Designing a minibinder against a mycobacterial exported protein

The target is an exported alanine and valine rich protein from Mycobacterium, possibly a single domain of it: MDNGTFIADVTVSSVAPCDPPPGFGYTREGTYKGFPGSTVDRADVTIRAIRVPNPYILATVFSFNGVTPNADAYKPRASDAPDALDNVLVNAPNGAIVRGGVYWDAYRDPVSNVVLLDKKTGYHLAQWNL

The starting design is an 80-residue minibinder: GKKYRLELIENNEGDLFKYIILSKDIESGKVVDFIVLYKKGSVDVSRRITEEIFEKIIEAMKKNGVDYKLYEEELREKIQ

Predicted complex (target, then binder):
Amino acid sequence: MDNGTFIADVTVSSVAPCDPPPGFGYTREGTYKGFPGSTVDRADVTIRAIRVPNPYILATVFSFNGVTPNADAYKPRASDAPDALDNVLVNAPNGAIVRGGVYWDAYRDPVSNVVLLDKKTGYHLAQWNL
Amino acid sequence: GKKYRLELIENNEGDLFKYIILSKDIESGKVVDFIVLYKKGSVDVSRRITEEIFEKIIEAMKKNGVDYKLYEEELREKIQ
């Protein structure tokens, strides 16, 4: 009886600016930016998929938010990045270790901390001070 | 970086709980947080464990094949 059970070990090892991934939604409006110093930031995430029958639970239930030194918080932005976490989990067998990225539009300050939270409640479940 | 165990038990049937979320800091072995969402009426977050809620959490873990012994003692310490 494994109805939507998700068991995984999760770590974030780094955050750094990057080129926008494919389909990031950096549209004409994004390229018209008026915010000097804005970046796309990427967290490097490692997941040990202990029991993940539905790979989309991670994105539908949890959020990896990028937090800045000034207490701004960015929600992850969906894209066609080949290394998006749900993409790397789709074919991962139980016990597999996969590596992927979470991407933010850091239109203000760059991300300095990553917080994993429950989307429904906003409660923090994990934090990485990078 | 820090490594966290995330456990979510989602039940698609008409149980009292919709799902339980736990996070555990693997290095310290401490539960960071837990969230129980009730199906009846509105969605509720519970961080307050009564004896009744504790028993239902353990039952849900057993039903879904989660090793409740990893969490039982620390959750029991939170009973109010």
């Amino acid at each position: 009886m494994d109805n939507g059970t998700f068991i995984a070990d999760v770590t974030v090892s780094s955050v750094a600016p990057c080129d926008p991934p494919p389909g990031f939604g950096y549209t004409r409006e994004g390229t018209y930016k008026g915010f000097p110093g804005s970046t796309v930031d990427r967290a490097d995430v490692t997941i040990r998929a202990i029991r993940v029958p539905n790979p989309y639970i991670l994105a539908t239930v949890f959020s990896f938010n990028g937090v800045t030194p000034n207490a701004d918080a960015y929600k992850p932005r969906a894209s066609d990045a080949p290394d998006a976490l749900d993409n790397v989990l789709v074919n991962a067998p139980n016990g597999a270790i996969v590596r992927g990225g979470v991407y933010w539009d850091a239109y203000r300050d760059p991300v300095s901390n990553v917080v994993l939270l429950d989307k429904k409640t906003g409660y923090h479940l994990a934090q990485w001070n990078l | 970086g820090k490594k966290y165990r995330l456990e979510l038990i989602e039940n698609n049937e008409g149980d009292l709980f919709k799902y339980i979320i736990l996070s555990k800091d693997i290095e310290s072995g401490k539960v960071v947080d837990f969230i129980v969402l009730y199906k009846k009426g509105s969605v509720d977050v519970s961080r307050r464990i009564t004896e009744e809620i504790f028993e239902k959490i353990i039952e849900a873990m057993k039903k879904n094949g989660v090793d409740y012994k990893l969490y039982e003692e620390e959750l029991r310490e939170k009973i109010q």

The binder's first strand pairs with a target strand through backbone hydrogen bonds to the target's Phe6, Ala8 and Val10. Its other strands lie against the target's stretch from Asp118 to Leu125, and its helix reaches the target's Arg51. Every structure and binding outcome described here is a computational prediction, with nothing measured. Each variant is built on the running best and compared with it, and substitutions always refer to binder residues.

1. The Leu8Met/Asp33Asn variant's predicted affinity rises above that of the starting design. In the first strand, Met8 keeps leucine's backbone pairing and packing with the target's Phe6, but gives up the target's Gly4 and Ile57. In the third strand, Asp33 only grazed the target, whereas neutral Asn33 hydrogen-bonds to the backbone of the target's His124. That bond may explain the gain, though the two changes cannot be separated. Both are carried forward.

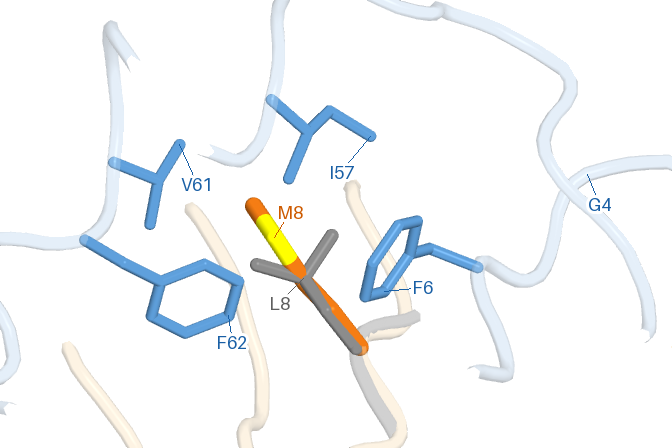
Leu8Met near the target's Phe6, Ile57 and Phe62, with the old side chain in gray, the new one in orange and target residues in blue. Only one of the repeated predictions is pictured each time, with dashes for its possible hydrogen bonds; a bond that most other predictions lack is treated as absent in the text.

2. The modelled grip of the Tyr19Pro/Val66Leu variant loosens sharply. Tyr19, in the second strand, hydrogen-bonded to the target's Asp118 and lay against both Asp118 and Lys120. Proline makes no lasting contact, and its missing backbone NH may also disturb the strand. Loop position 66 hardly reached the target before or after, so proline is the likelier cause.

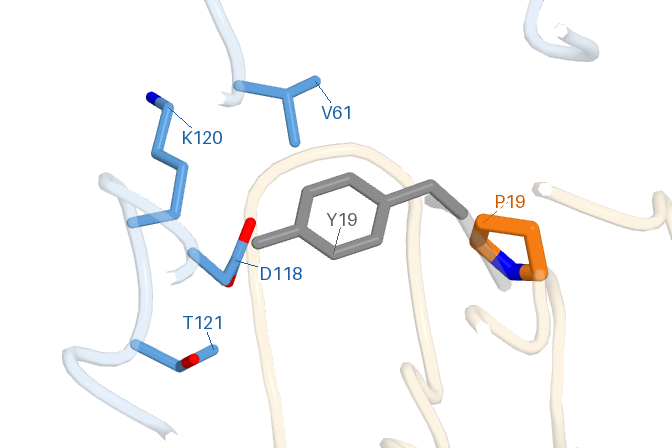
Tyr19Pro beside the target's Asp118, Lys120 and Thr121.

3. Leu6Pro/Met8Ile is predicted to be highly unfavorable for binding, and the binder finds no reliable position on the target. Leu6 paired with the backbone of the target's Ala8 and nestled among its Val10, Phe62, Leu116 and Leu125. Proline cannot donate a backbone hydrogen bond, so it plausibly breaks the pairing, although replacing Met8 over the target's Phe6 may contribute.

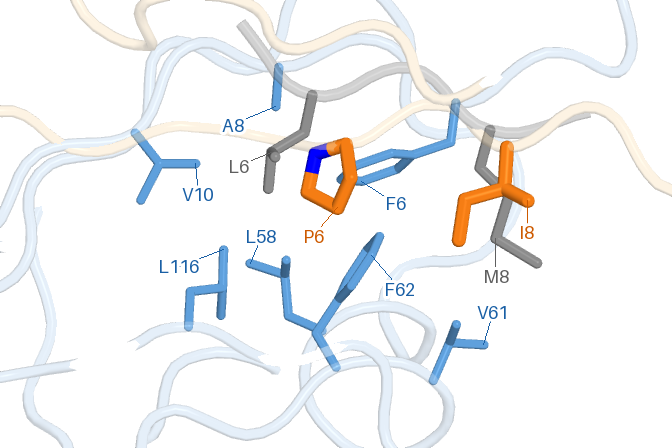
Leu6Pro/Met8Ile laid onto the earlier design's pose, near the target's Phe6, Ala8, Val10 and Phe62.

4. It would seem that Leu6Ile/Ser23Ala leaves predicted affinity much lower, with no dependable docking arrangement. Isoleucine moves the side-chain branch closer to the backbone within the target's hydrophobic patch. In the second strand, alanine removes the hydroxyl that bonded to the backbone of the target's Leu125. Both changes are modest, and the contacts do not explain so large a drop.

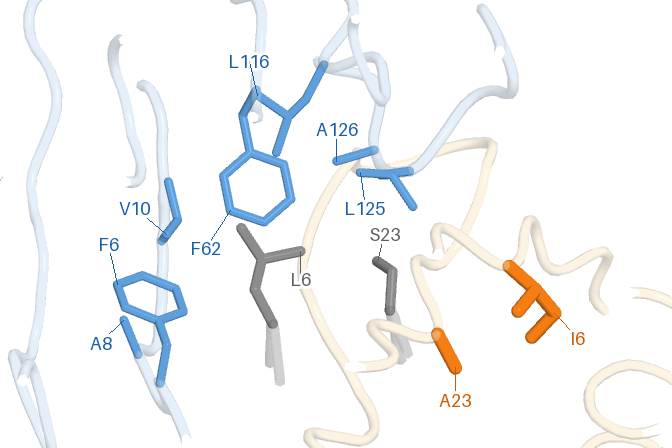
Leu6Ile/Ser23Ala laid onto the earlier design's pose, near the target's Val10, Phe62, Leu116 and Leu125.

5. The Lys2His/Ser23Asp variant's computed affinity sinks far below the running best, and its placement becomes uncertain. Lys2, in the opening loop, bonded to the target's Thr11 and Trp128 through its backbone, which histidine could also do. Asp23 is more suspect, since it would put a negative charge against the target's nonpolar Leu125.

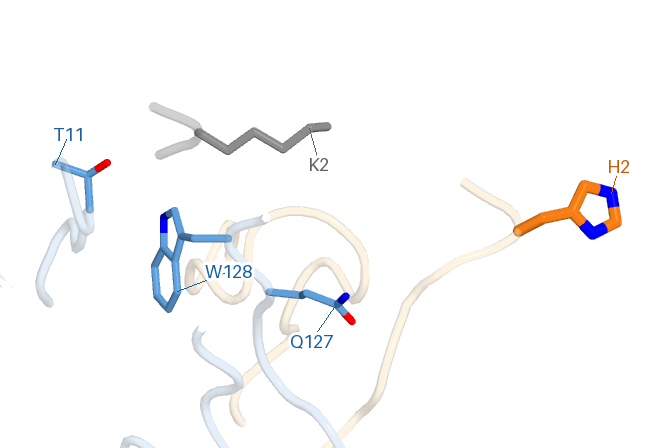
Lys2His laid onto the earlier design's pose, beside the target's Thr11, Gln127 and Trp128.

6. The grip of the Leu6Ile/Glu7Leu variant is predicted to tighten greatly. Ile6 retains the pairing with the target's Ala8 and the contacts with its Phe62 and Leu116, while trading Val10 and Leu125 for Phe6. Leu7 rests on the target's Ile7 as glutamate did, but offers that nonpolar neighbor a fully hydrophobic partner. Leu6Ile also appeared in variant 4, so its effect may depend on what accompanies it. This pair joins the running best.

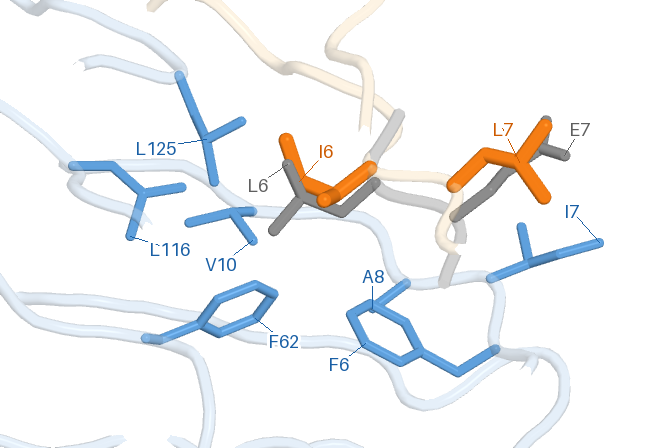
Leu6Ile/Glu7Leu among the target's Phe6, Ile7, Phe62 and Leu116.

7. Arg5Lys/Met8Asn/Ile21Asp is strongly unfavorable for modelled binding and yields no trustworthy complex. Arg5, in the first strand, formed a salt bridge with the target's Asp9, Met8 covered its Phe6, and Ile21, in the second strand, touched its Asp118 and Leu125. Lysine keeps the charge, but the other changes make two hydrophobic contacts polar, and Asp21 could repel the target's Asp118.

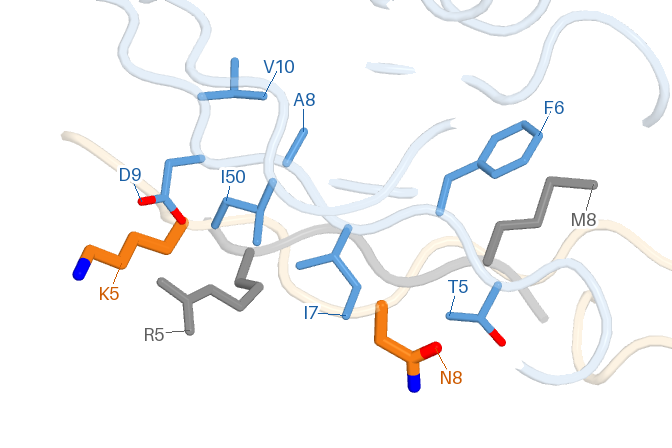
Arg5Lys/Met8Asn near the target's Phe6, Ile7 and Asp9.

8. Tyr4Asp/Ile26Glu appears to leave computed affinity far lower, without a well-defined binding mode. Tyr4, in the first strand, lay on the target's Ala126 and Trp128 and hydrogen-bonded to the backbone of its Gln127. Aspartate lacks both the ring and the reach. Loop residue Ile26 touched the target's Asp9, so glutamate there would bring like charges together. Either change could be responsible.

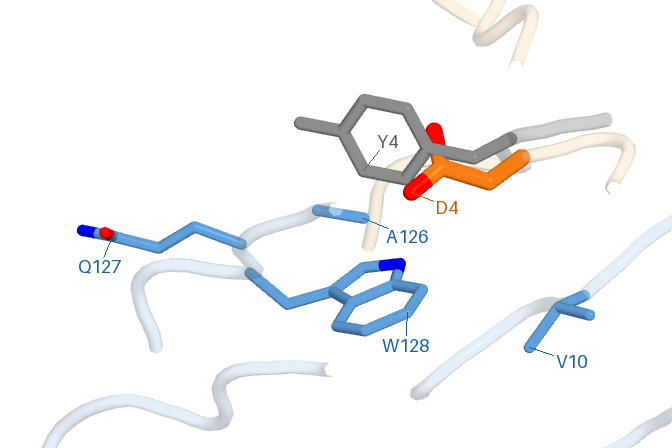
Tyr4Asp beside the target's Val10, Ala126, Gln127 and Trp128.

9. The Tyr19Phe/Ser23Ala/Asn64Lys variant's predicted affinity climbs above the running best. Phe19 loses the hydrogen bond to the target's Asp118, but stays on its Lys120 and adds Thr121. Ala23 exchanges a hydrogen bond for nonpolar contact with the target's Leu125. On the helix, Lys64 gives up a hydrogen bond to the target's Thr5, keeps its backbone bond to Arg51 and forms a salt bridge with Asp2. Packing and charge pairing seem to outweigh the lost bonds, and Ser23Ala, seen in variant 4, is tolerated in this setting. All three are kept.

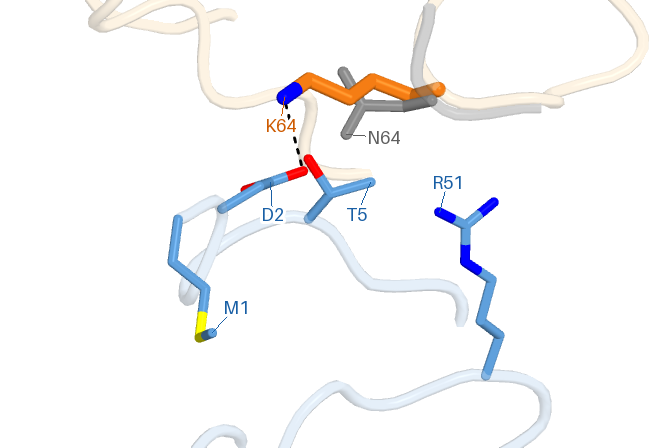
Asn64Lys near the target's Asp2, Thr5 and Arg51.

10. The computed grip of the Glu13Trp/Asn33Val variant weakens substantially. Loop residue Glu13 only brushed the target's Met1, and tryptophan finds no steady partner. Val33 still touches the target's Leu125 but cannot make asparagine's hydrogen bond to the His124 backbone. The binder's Tyr4 also loses its bond to the target's Gln127. This fits a useful role for Asn33, though Trp13 may share the blame.

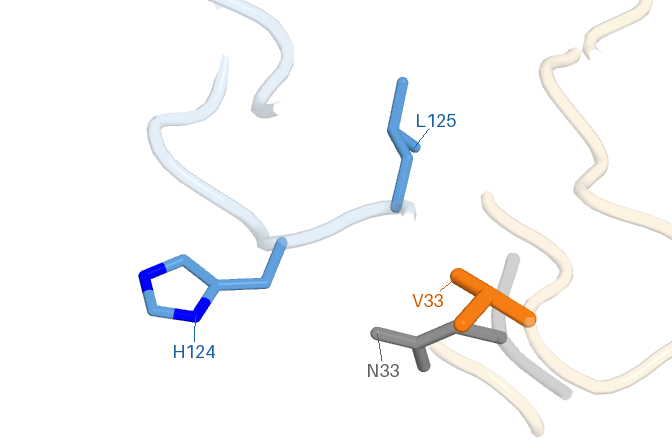
Asn33Val beside the target's His124 and Leu125.

11. Arg5Lys/Glu13Arg/Phe19Ile is expected to be very unfavorable for binding, and the model cannot place the binder with confidence. Lysine may reproduce arginine's salt bridge to the target's Asp9 poorly, while Ile19 removes the ring that lay on the target's Lys120 and Thr121. Position 13 had almost no contact to lose, although its charge is reversed.

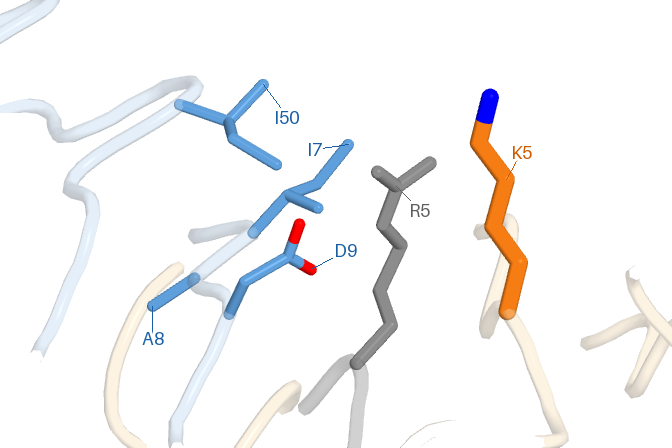
Arg5Lys laid onto the earlier design's pose, near the target's Ile7, Asp9 and Ile50.

12. It would seem that Arg5Lys/Lys64Arg leaves modelled affinity much lower, with no convincing bound arrangement. Both positions stay positive, so charge alone is evidently not enough. Arginine's flat guanidinium group and lysine's compact amine bond in different geometries, which may matter for Arg5's salt bridge to the target's Asp9, Lys64's to its Asp2, or both.

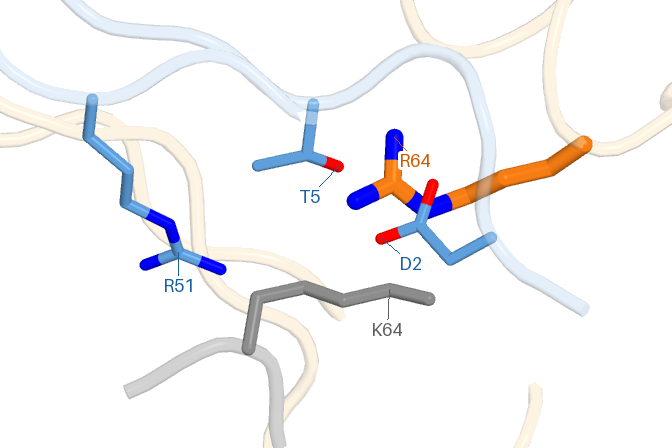
Lys64Arg laid onto the earlier design's pose, near the target's Asp2, Thr5 and Arg51.

13. The Arg5Asn/Ala23Asp variant's predicted affinity falls well below the running best, and its docking is unresolved. Neutral, short Asn5 cannot form the salt bridge to the target's Asp9. Asp23 would again press a charge against the target's Leu125, as in variant 5. Every replacement of Arg5 so far has fared badly, though always alongside other changes.

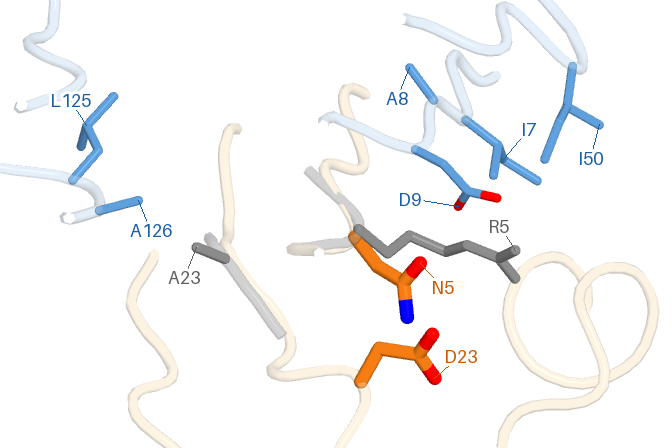
Arg5Asn/Ala23Asp near the target's Ile7, Asp9 and Leu125.

14. The modelled grip of the Ile6Leu/Glu10Ser/Ile21Glu variant slackens considerably. Leu6 keeps isoleucine's contacts and adds the target's Leu125. Ser10, in the first strand, still bonds to the target's Gly4 and removes a like charge near its Asp2, but loses a backbone bond to Thr5. Glu21 puts a carboxylate close to the target's Asp118 and against its Phe62 and Leu125. Repulsion and a buried charge are the most plausible explanation.

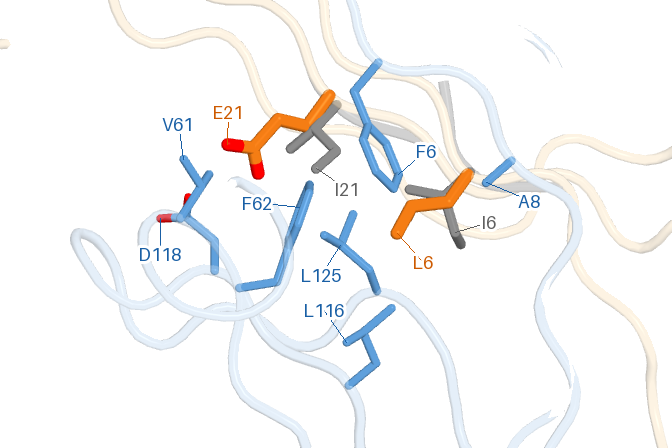
Ile6Leu/Ile21Glu among the target's Phe62, Leu116, Asp118 and Leu125.

15. Leu7Met/Met8Tyr is markedly unfavorable for predicted binding. Met7 still rests on the target's Ile7. Tyr8 keeps the pairing and packing with the target's Phe6, but swaps its Lys120 for Val61. Nearby, the binder's Ile6 loses the target's Phe6, and its Ile35 loses Thr121. The bulky ring may shift the fit, though these contacts only partly account for the drop.

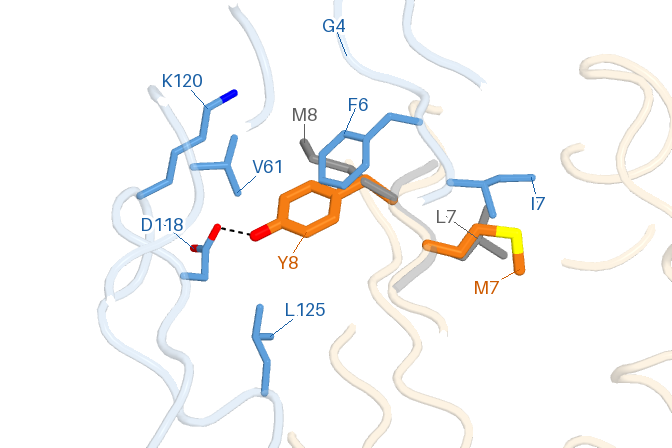
Leu7Met/Met8Tyr near the target's Phe6, Ile7, Val61 and Lys120.

16. Leu7Ser/Ile35Leu seems to leave computed affinity far lower, and no reliable complex emerges. Small, polar serine would strip away the hydrophobic cover that Leu7 gave the target's Ile7. Ile35, in the third strand, fitted against the target's Thr121, Tyr123 and Leu125, and leucine's different branching may suit that surface less well.

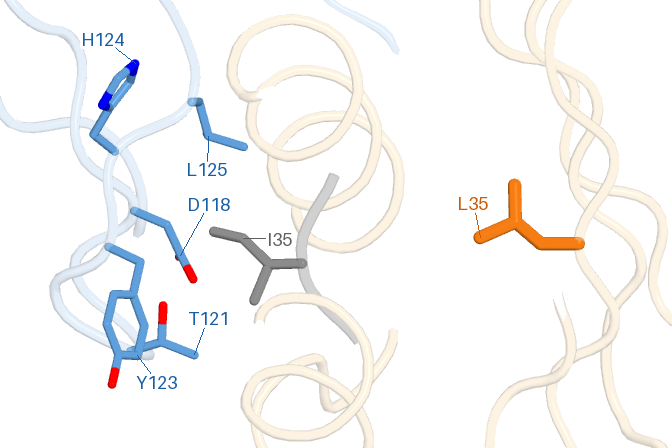
Ile35Leu laid onto the earlier design's pose, beside the target's Thr121, Tyr123 and Leu125.

17. The Leu7Ile/Met8Asn variant's expected affinity drops far below the running best, with the binder's position left in doubt. Isoleucine keeps a hydrophobic partner for the target's Ile7. Asparagine, however, is a short, polar replacement for the methionine that spanned the target's Phe6 and Lys120. Met8Asn also featured in variant 7, making it the stronger suspect.

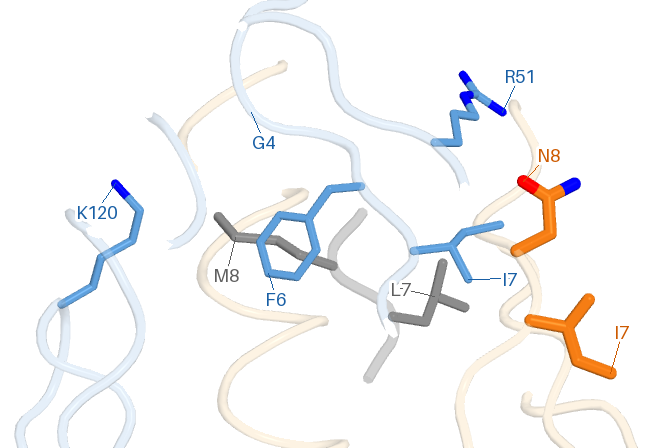
Leu7Ile/Met8Asn laid onto the earlier design's pose, near the target's Phe6, Ile7 and Lys120.

The best design overall is variant 9, which carries Leu6Ile/Glu7Leu/Leu8Met/Tyr19Phe/Ser23Ala/Asp33Asn/Asn64Lys. Its interface is confidently modelled, and it is predicted to bind far better than the starting design.

Its sequence is: GKKYRILMIENNEGDLFKFIILAKDIESGKVVNFIVLYKKGSVDVSRRITEEIFEKIIEAMKKKGVDYKLYEEELREKIQ

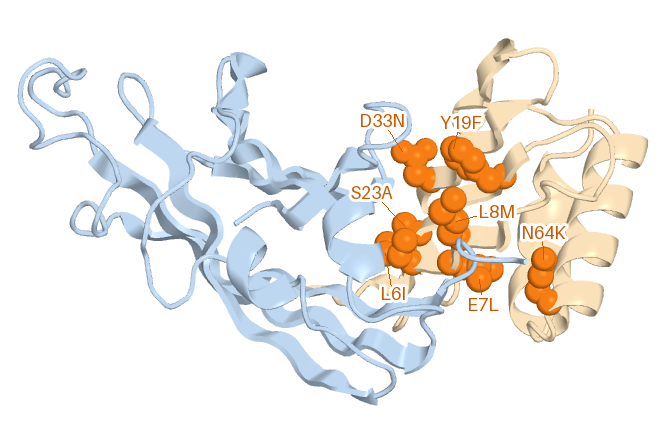
The whole final complex, with the target in pale blue, the binder in pale orange and side chains that differ from the start as orange spheres.

The predictions favor a binder whose first strand pairs with the target's backbone and covers its nonpolar side chains. That means Tyr4 against the target's Trp128, Ile6 among its Phe6, Phe62 and Leu116, Leu7 on its Ile7, and flexible Met8 on its Phe6. On the neighboring strands, they favor an aromatic ring at binder position 19 by the target's Lys120, with nonpolar Ile21, small Ala23 and Ile35 around the target's Leu125. Three polar links complete the interface: the binder's Arg5 to the target's Asp9, Lys64 to Asp2, and Asn33 to the His124 backbone.

They disfavor proline in the contacting strands, acidic residues at binder positions 21 and 23, short polar side chains at 4, 7 and 8, and replacement of Arg5, even by lysine. Since every variant changes several residues at once, these preferences are inferred from combinations, and even conservative swaps may depend on the rest of the binder.